Target, the XisI protein of Thiothrix subterranea: METPVAFYQRCIKQILSKYGTLKTDDSETELIFDDERMRYLVMWLGWRGHKRIHECAIHIDIVDEQIVIQWNDTEELLDETLMEMGVPKTAICLGTIPPEFRAATLPEESSLYQKAA

Starting binder, a nanobody (VHH): QVQLQESGGGLVQPGGSLRLSCAASGTGATGNGKGWYRQAPGKERELVASITSSDITVYAESVEGRFTISRDNVKNTLYLQMNSLKPEDTAMYYCRDFKYESWGQGTQVTVSS

Co-folded model of the target and the binder:
Amino acid sequence: METPVAFYQRCIKQILSKYGTLKTDDSETELIFDDERMRYLVMWLGWRGHKRIHECAIHIDIVDEQIVIQWNDTEELLDETLMEMGVPKTAICLGTIPPEFRAATLPEESSLYQKAA
Amino acid sequence: QVQLQESGGGLVQPGGSLRLSCAASGTGATGNGKGWYRQAPGKERELVASITSSDITVYAESVEGRFTISRDNVKNTLYLQMNSLKPEDTAMYYCRDFKYESWGQGTQVTVSS
């Protein structure tokens, strides 16, 4: 049986892999998957004239069995996509919201999101 | 925490133009990547155009060449210039902030003769 963390890692890598072949005239993506430290990134790398393009598009961590969305500078609806794949909403945290605002913006863990079986 | 307010929708004839605005306010609103999405009745919400914090833009195939996304970081406002409008562009248009995953309430665009 796949553990919750192993399931989350698989879901995250599946979502981010769709960005693995993207290119523009002056940049391309690089996927960085570190399963041991549970860090998953999509980077834009390239050159615009003499300026180096080195930018994070998506950064997701798994911390204490939760998916933490540390950065999203893309059109991808990360939390919605993860939930559609079967990740519980209570396992997803927006790391871009300051801690003092989180209690007001995220639902508490609820049995409404757990299956009866 | 970002609040978004769309404006500029309305009724327009085919071939016409509209310019949508999305005013962003709140802590951390400046410079974030943002996008325009739309939802027609009975259809799922779809991306129209997006712009990253570093000005990389993406357009839906159906609007490429006709719509232009831009922003003014001084006014903290996202724009969508819509030219050569078609009846299939009729929808509720929404602004989204990527960093906080915040949505506006939407502005209606209706293209009909």

The site centered on an acidic target loop running from Asp73 to Leu77, with strand residues Trp44 and Glu55 on one side and Trp71, Leu94 and Thr96 on another. The binder's CDR2 faced Trp44, Glu55 and Asp73, while its CDR3 lay against the loop, Trp71, Leu94 and Thr96. Its framework contributed too, notably a salt bridge from Arg45 to target Glu80.

All structures and binding changes here were predicted by computation, not observed in experiments. Residues are numbered sequentially along each chain, with no antibody scheme. Every change was made in the binder, on the best design at that point, called the template.

## Design 1: position 54

I'd call Ser54→Leu a predicted winner for binding the target. In CDR2, serine had hydrogen-bonded to target Glu55. Leucine gave up that bond but rested against target Ile53 and Glu55, while its backbone hydrogen-bonded to target Arg48. Covering this strand surface with a nonpolar side chain seemed worth more than the small polar contact. This design became the template.

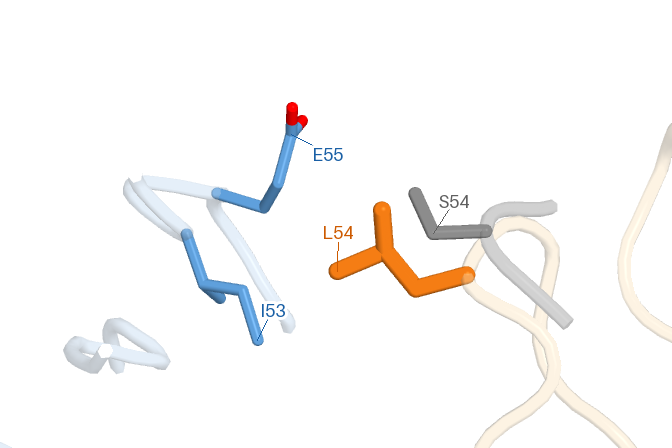
Ser54→Leu beside target Ile53 and Glu55, with the old side chain gray, the new one orange and target residues blue. The close-ups each come from a single predicted structure, whose polar contacts are dashed; some don't hold up in repeat predictions, and the text doesn't count them.

## Design 2: positions 52 and 56

With Thr52→Leu/Ile56→Val, the complex was predicted to form less readily. In the template's CDR2, Thr52 lay against target Asp73, and Ile56 against target Thr24 and Trp44. The variant could not be placed reliably. Leucine may have crowded the loop, or valine may have covered less of the tryptophan; the pair did not separate these possibilities.

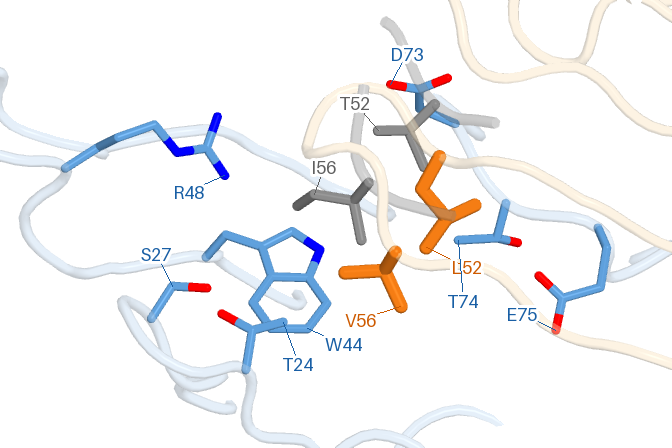
Thr52→Leu/Ile56→Val with target Thr24, Trp44, Asp73 and neighboring residues.

## Design 3: positions 33 and 56

After Gly33→Ile/Ile56→Gln, predicted binding deteriorated sharply. Gly33, in CDR1, had only grazed target Asp73. Isoleucine added branched bulk there, while glutamine put a polar group where Ile56 had met target Trp44. No dependable binding arrangement emerged, and either change could have been responsible.

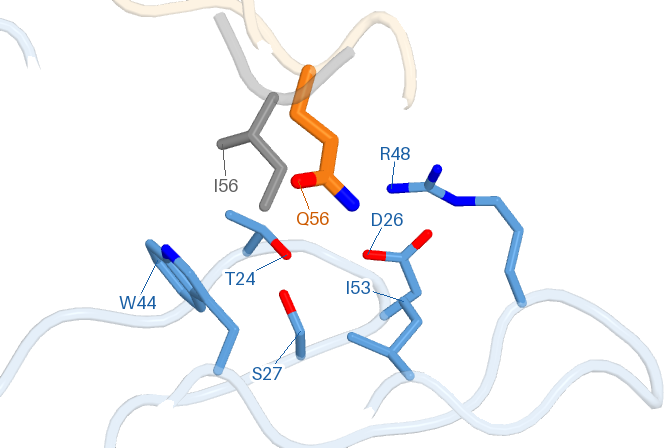
Ile56→Gln laid onto the template's pose, near target Thr24, Trp44 and Arg48.

## Design 4: position 33

I'd call Gly33→Ala a heavy loser for predicted binding. A single added methyl group near target Asp73 left the model unsure where the binder sat. Glycine's faint contact did not explain so large a loss. I inferred that the position either had no room for a side chain or needed a backbone shape that glycine adopts most easily.

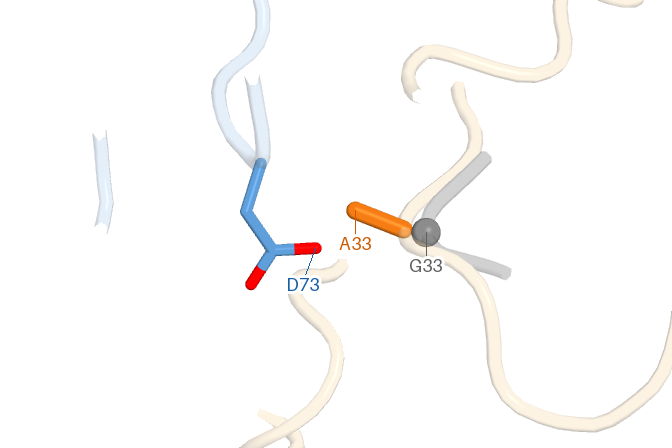
Gly33→Ala beside target Asp73.

## Design 5: positions 56 and 100

With Ile56→Trp/Tyr100→Glu, the complex was expected to form about as readily as before. Tryptophan kept the contacts with target Thr24 and Trp44 and extended to target Ser27 and Ile53. In CDR3, Tyr100 had brushed target Thr96, whereas glutamate found no lasting partner. Binder Lys99 gained contact with target Asp73, but binder Ser53 lost its backbone hydrogen bond to that residue. Position 56 evidently had room for a large ring, though the pair brought no net gain and the template stayed.

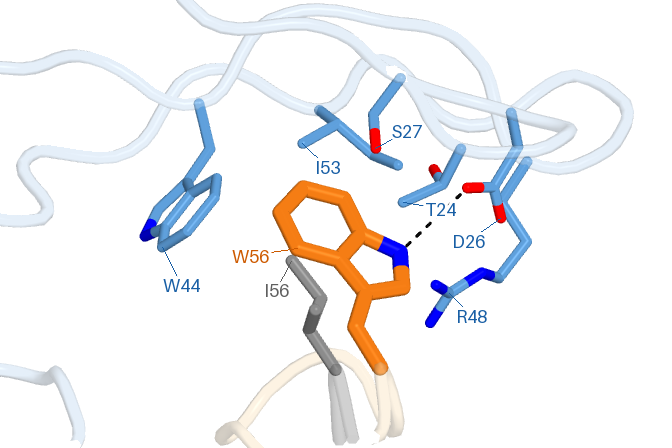
Ile56→Trp among target Thr24, Ser27, Trp44, Ile53 and their neighbors.

## Design 6: position 52

Modelled binding after Thr52→Tyr deteriorated greatly. The compact threonine had sat against target Asp73, and with tyrosine there was no trustworthy placement. Together with the earlier leucine variant, this suggested limited space between CDR2 and the acidic loop.

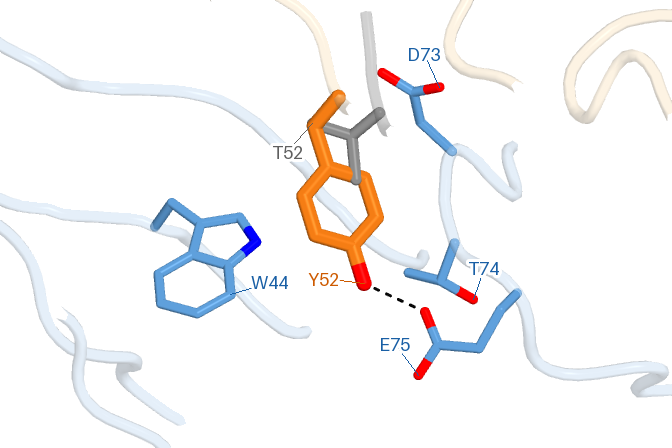
Thr52→Tyr with target Trp44, Asp73, Thr74 and Glu75.

## Design 7: positions 50 and 54

I'd call Ser50→Ala/Leu54→His a loser in the predictions. Ser50, in CDR2, had made only marginal contact with target Glu75, while Leu54 covered target Ile53 and Glu55. The new complex was too uncertain to read contacts from. Exchanging leucine for a polar ring could have cost nonpolar contact, but the loss of serine's hydroxyl could also have mattered.

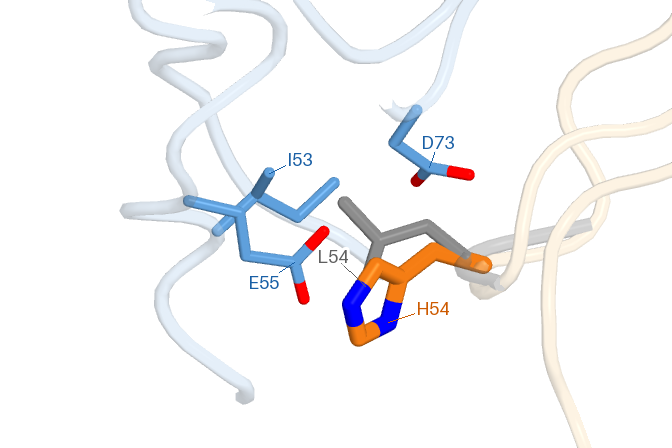
Leu54→His near target Ile53, Glu55 and Asp73.

## Design 8: positions 53 and 56

With Ser53→Leu/Ile56→Glu, the modelled complex formed less readily. Ser53, in CDR2, had hydrogen-bonded to target Asp73 through both backbone and side chain. Leucine lost those bonds and leaned on target Trp44 and Glu55 instead. Glu56 held no stable contact where isoleucine had met target Thr24 and Trp44. Binder Thr52 picked up contact with Trp44, but binder Leu54 came away from Glu55. Both the lost bonds and an extra acid near target Asp26 were plausible costs.

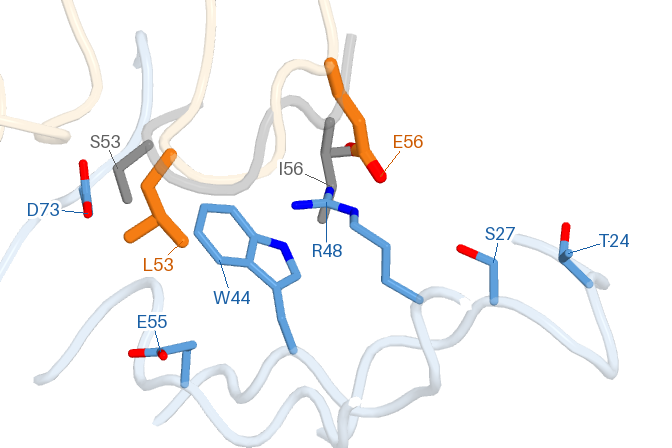
Ser53→Leu/Ile56→Glu with target Thr24, Trp44, Glu55, Asp73 and nearby residues.

## Design 9: position 50

After Ser50→Arg, predicted binding deteriorated. Serine had sat at the edge of contact with target Glu75, so a positive side chain might have offered a salt bridge. Instead, the binder had no well-defined position. Arginine was perhaps too long for this spot; a nearby opposite charge was not enough.

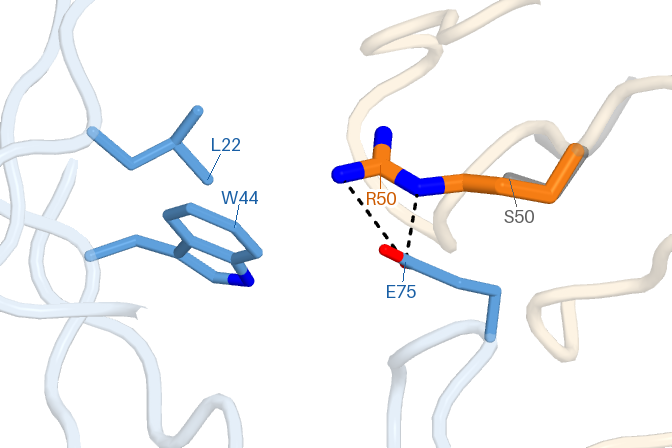
Ser50→Arg with target Leu22, Trp44 and Glu75.

## Design 10: position 54

I'd call Leu54→Asp a predicted loser for binding. It replaced the nonpolar side chain lying on target Ile53 and Glu55 with a short acid, and the docking became uncertain. Lost hydrophobic contact and repulsion from Glu55 were likely reasons, consistent with leucine having fared best of the residues tried here.

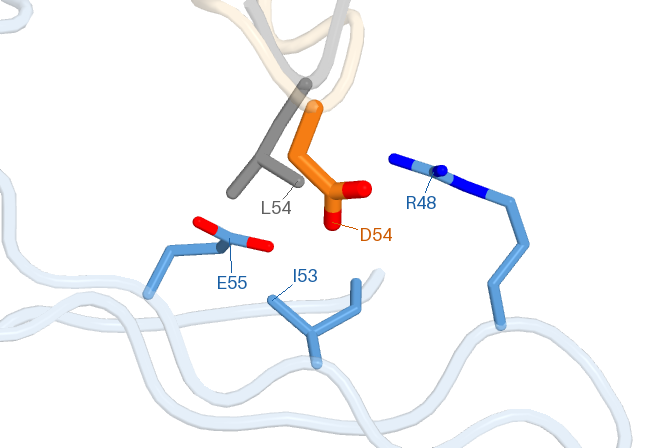
Leu54→Asp beside target Arg48, Ile53 and Glu55.

## Design 11: positions 33 and 52

With Gly33→Glu/Thr52→His, the complex was predicted to form far less readily. Both template residues lay by target Asp73, and both replacements were larger, with glutamate also adding a like charge. The model settled on no convincing arrangement. This fitted the earlier signs of crowding at both positions, without showing which mattered more.

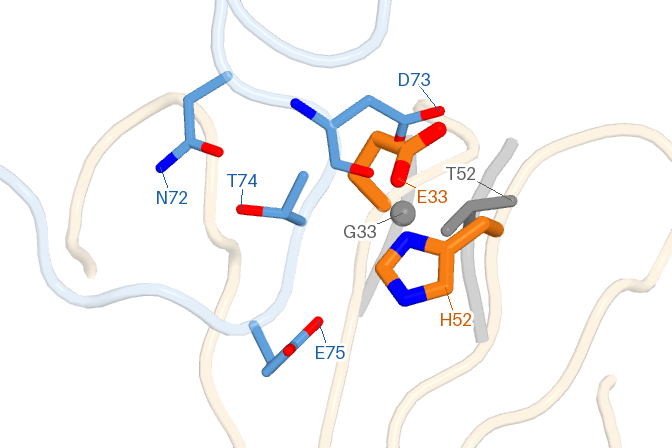
Gly33→Glu/Thr52→His laid onto the template's pose, beside target Asn72, Asp73, Thr74 and Glu75.

## Design 12: position 96

Computed binding after Arg96→Tyr remained comparable. This CDR3 arginine had hydrogen-bonded to the target's backbone at Thr74, Glu75 and Glu76 and rested on target Leu77. Tyrosine kept only the Leu77 contact. The hydrogen bonds therefore seemed dispensable, at least with a ring covering the leucine. The template kept its arginine.

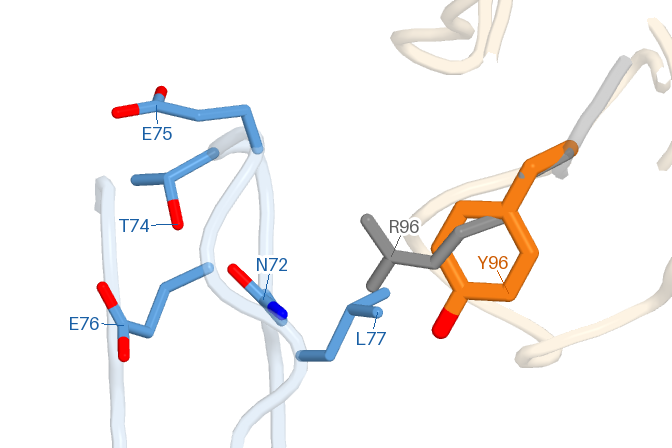
Arg96→Tyr along target Asn72, Thr74, Glu75, Glu76 and Leu77.

## Design 13: positions 53 and 96

I'd call Ser53→Asp/Arg96→Tyr a major loser for modelled binding. The variant yielded no reliable complex. Since Arg96→Tyr alone had been neutral, suspicion fell on the aspartate, although the changes may have compounded each other. It replaced a hydroxyl bonded to target Asp73 with a negative charge that Asp73 and nearby target Glu55 would be expected to repel.

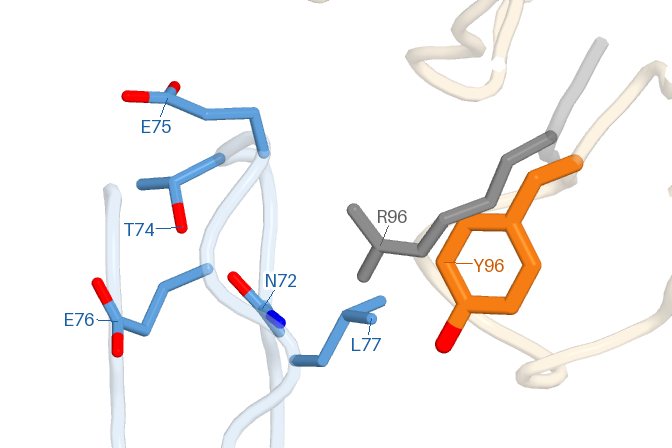
Arg96→Tyr, one change of the pair, with target Asn72, Thr74, Glu75, Glu76 and Leu77.

## Design 14: positions 96 and 100

With Arg96→Glu/Tyr100→Thr, the complex was expected to form much less readily. No placement was secure. Binder Tyr100 had scarcely reached target Thr96, whereas binder Arg96 had engaged the acidic loop directly. A carboxylate facing backbone carbonyls near target Glu75 and Glu76 was a plausible problem, and would explain why uncharged tyrosine had been tolerated there. The threonine's share remained unknown.

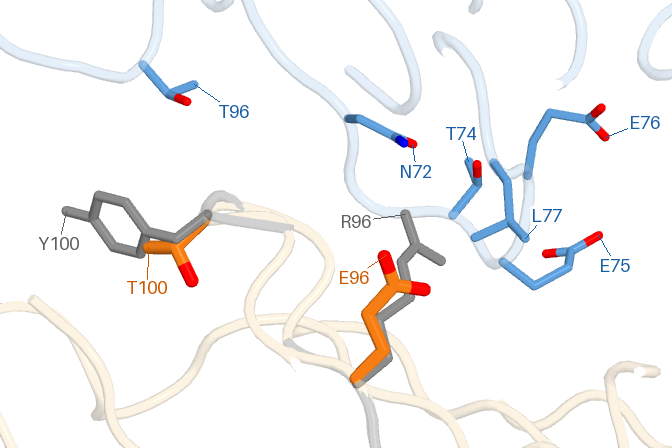
Arg96→Glu/Tyr100→Thr laid onto the template's pose, with target Glu75, Glu76, Leu77, Thr96 and neighbors.

## Design 15: positions 53 and 56

After Ser53→Arg/Ile56→Arg, predicted binding improved. Arg53 lost serine's side-chain hydrogen bond to target Asp73 but kept the backbone one, formed a salt bridge with target Glu55, and lay against target Trp71 and Asp73. Arg56 gave up target Thr24 but preserved contact with target Trp44, adding a salt bridge to target Asp26 and a hydrogen bond to target Ser27. It also came close to the like charge of target Arg48.

Long, basic side chains seemed to suit this region, reaching its acids while lying against its tryptophans. Neither change was tested alone, and both entered the template.

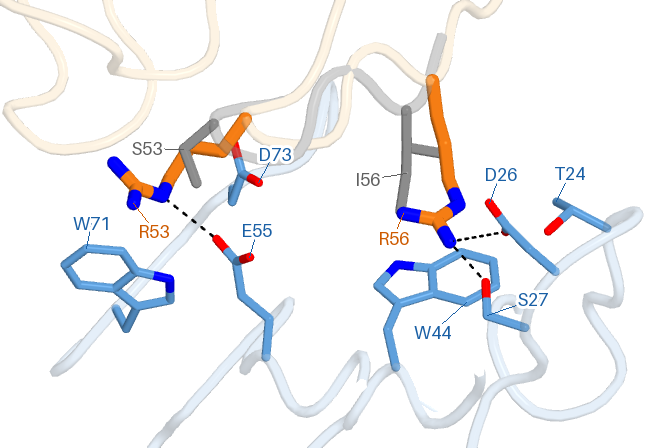
Ser53→Arg/Ile56→Arg with target Asp26, Ser27, Trp44, Glu55, Trp71 and Asp73 among the residues drawn.

## Design 16: positions 98 and 99

I'd call Phe98→Trp/Lys99→Gly a loser for predicted binding. In CDR3, Phe98 had lain along target Asp73, Thr74 and Glu75. Lys99 had rested on target Trp71 and Thr96, with a backbone hydrogen bond to the latter. Now the binder shifted: tryptophan moved to target Ile69, Asn72, Leu77, Leu78, Asp79 and Leu94 and took over the bond to Thr96, while glycine hardly met the target.

Binder Arg96 traded its Leu77 contact and its bonds to the Glu75 and Glu76 backbone for a salt bridge with target Asp79. Binder Asn32 and Gly33 gained contacts with target Trp71 and Asn72, respectively. The new contacts apparently did not repay the loss of the original seating.

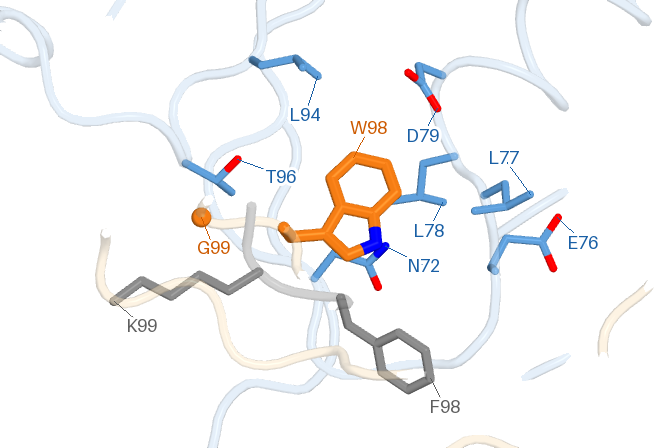
Phe98→Trp/Lys99→Gly with target Asn72, Leu77, Leu78, Asp79, Leu94 and Thr96 among the residues drawn.

## Design 17: position 33

With Gly33→Asn, the computed complex formed far less readily. In this template, glycine's backbone hydrogen-bonded to target Asp73; with asparagine, the binder's position was unresolved. Small, branched, acidic and neutral polar replacements had now all appeared in much poorer designs, pointing to space or backbone geometry as the constraint.

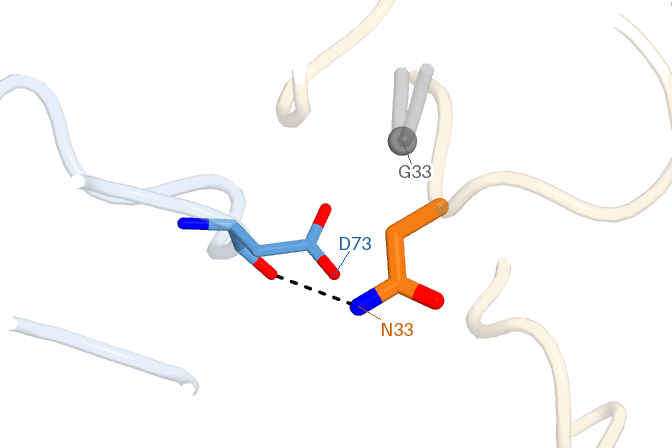
Gly33→Asn beside target Asp73.

## Design 18: positions 98 and 99

Modelled binding after Phe98→His/Lys99→Arg improved. Histidine kept phenylalanine's contacts with target Asp73, Thr74 and Glu75 and added a hydrogen bond to the Thr74 backbone. Arginine retained lysine's interactions with target Trp71 and Thr96 and gained a backbone-to-backbone hydrogen bond with target Asn72. Binder Arg96 lost its bond to the target's Glu75 backbone. The pair seemed to work by adding polar contacts while preserving the fit, though neither change could be credited alone. Both were kept.

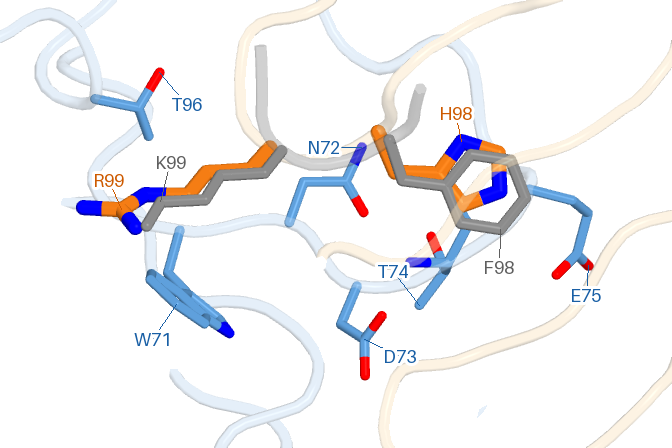
Phe98→His/Lys99→Arg against target Trp71, Asn72, Asp73, Thr74, Glu75 and Thr96.

## The resulting binder

Design 18 was the best overall, carrying Ser53→Arg/Ser54→Leu/Ile56→Arg/Phe98→His/Lys99→Arg. It was predicted to bind far better than the starting nanobody, with moderate confidence in the interface.

Final sequence: QVQLQESGGGLVQPGGSLRLSCAASGTGATGNGKGWYRQAPGKERELVASITRLDRTVYAESVEGRFTISRDNVKNTLYLQMNSLKPEDTAMYYCRDHRYESWGQGTQVTVSS

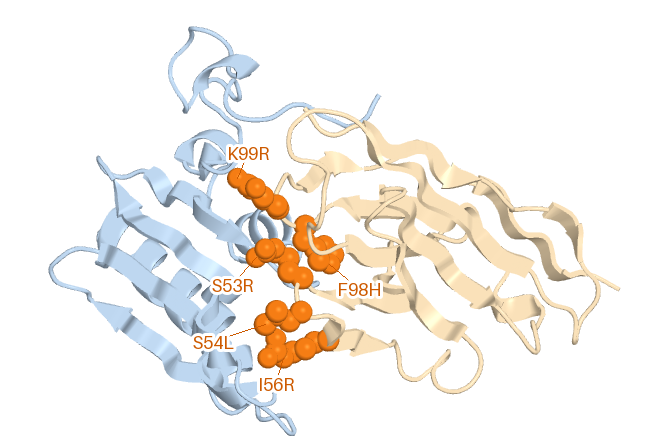
The whole final complex, with the target pale blue, the binder pale orange and side chains that differ from the start as orange spheres.

## What the target wants

In CDR2, the predictions favored nonpolar leucine at binder position 54, over target Ile53 and Glu55, flanked by arginines at 53 and 56 reaching target Glu55 and Asp26. In CDR3, they favored a small hydrogen-bonding ring at 98 against the acidic loop, paired with a long basic residue at 99 against target Trp71 and Thr96. Position 96 accepted arginine or tyrosine, both contacting target Leu77.

The framework supported these contacts, with Tyr37 and Leu47 at target Glu75, Trp103 at target Leu77, and Arg45 paired with target Glu80. None of these was varied, nor was binder Glu101, which remained close to the like charge of target Asp79.

The predictions favored keeping Gly33 and the small residues Ser50 and Thr52, where enlargement fared poorly. They argued against an acid at binder position 54, and probably at 53, 56 and 96, and against the Trp98 and Gly99 pair that shifted the binder. Positive charge appeared useful on this acidic surface, but only where the side chain had room to reach a partner.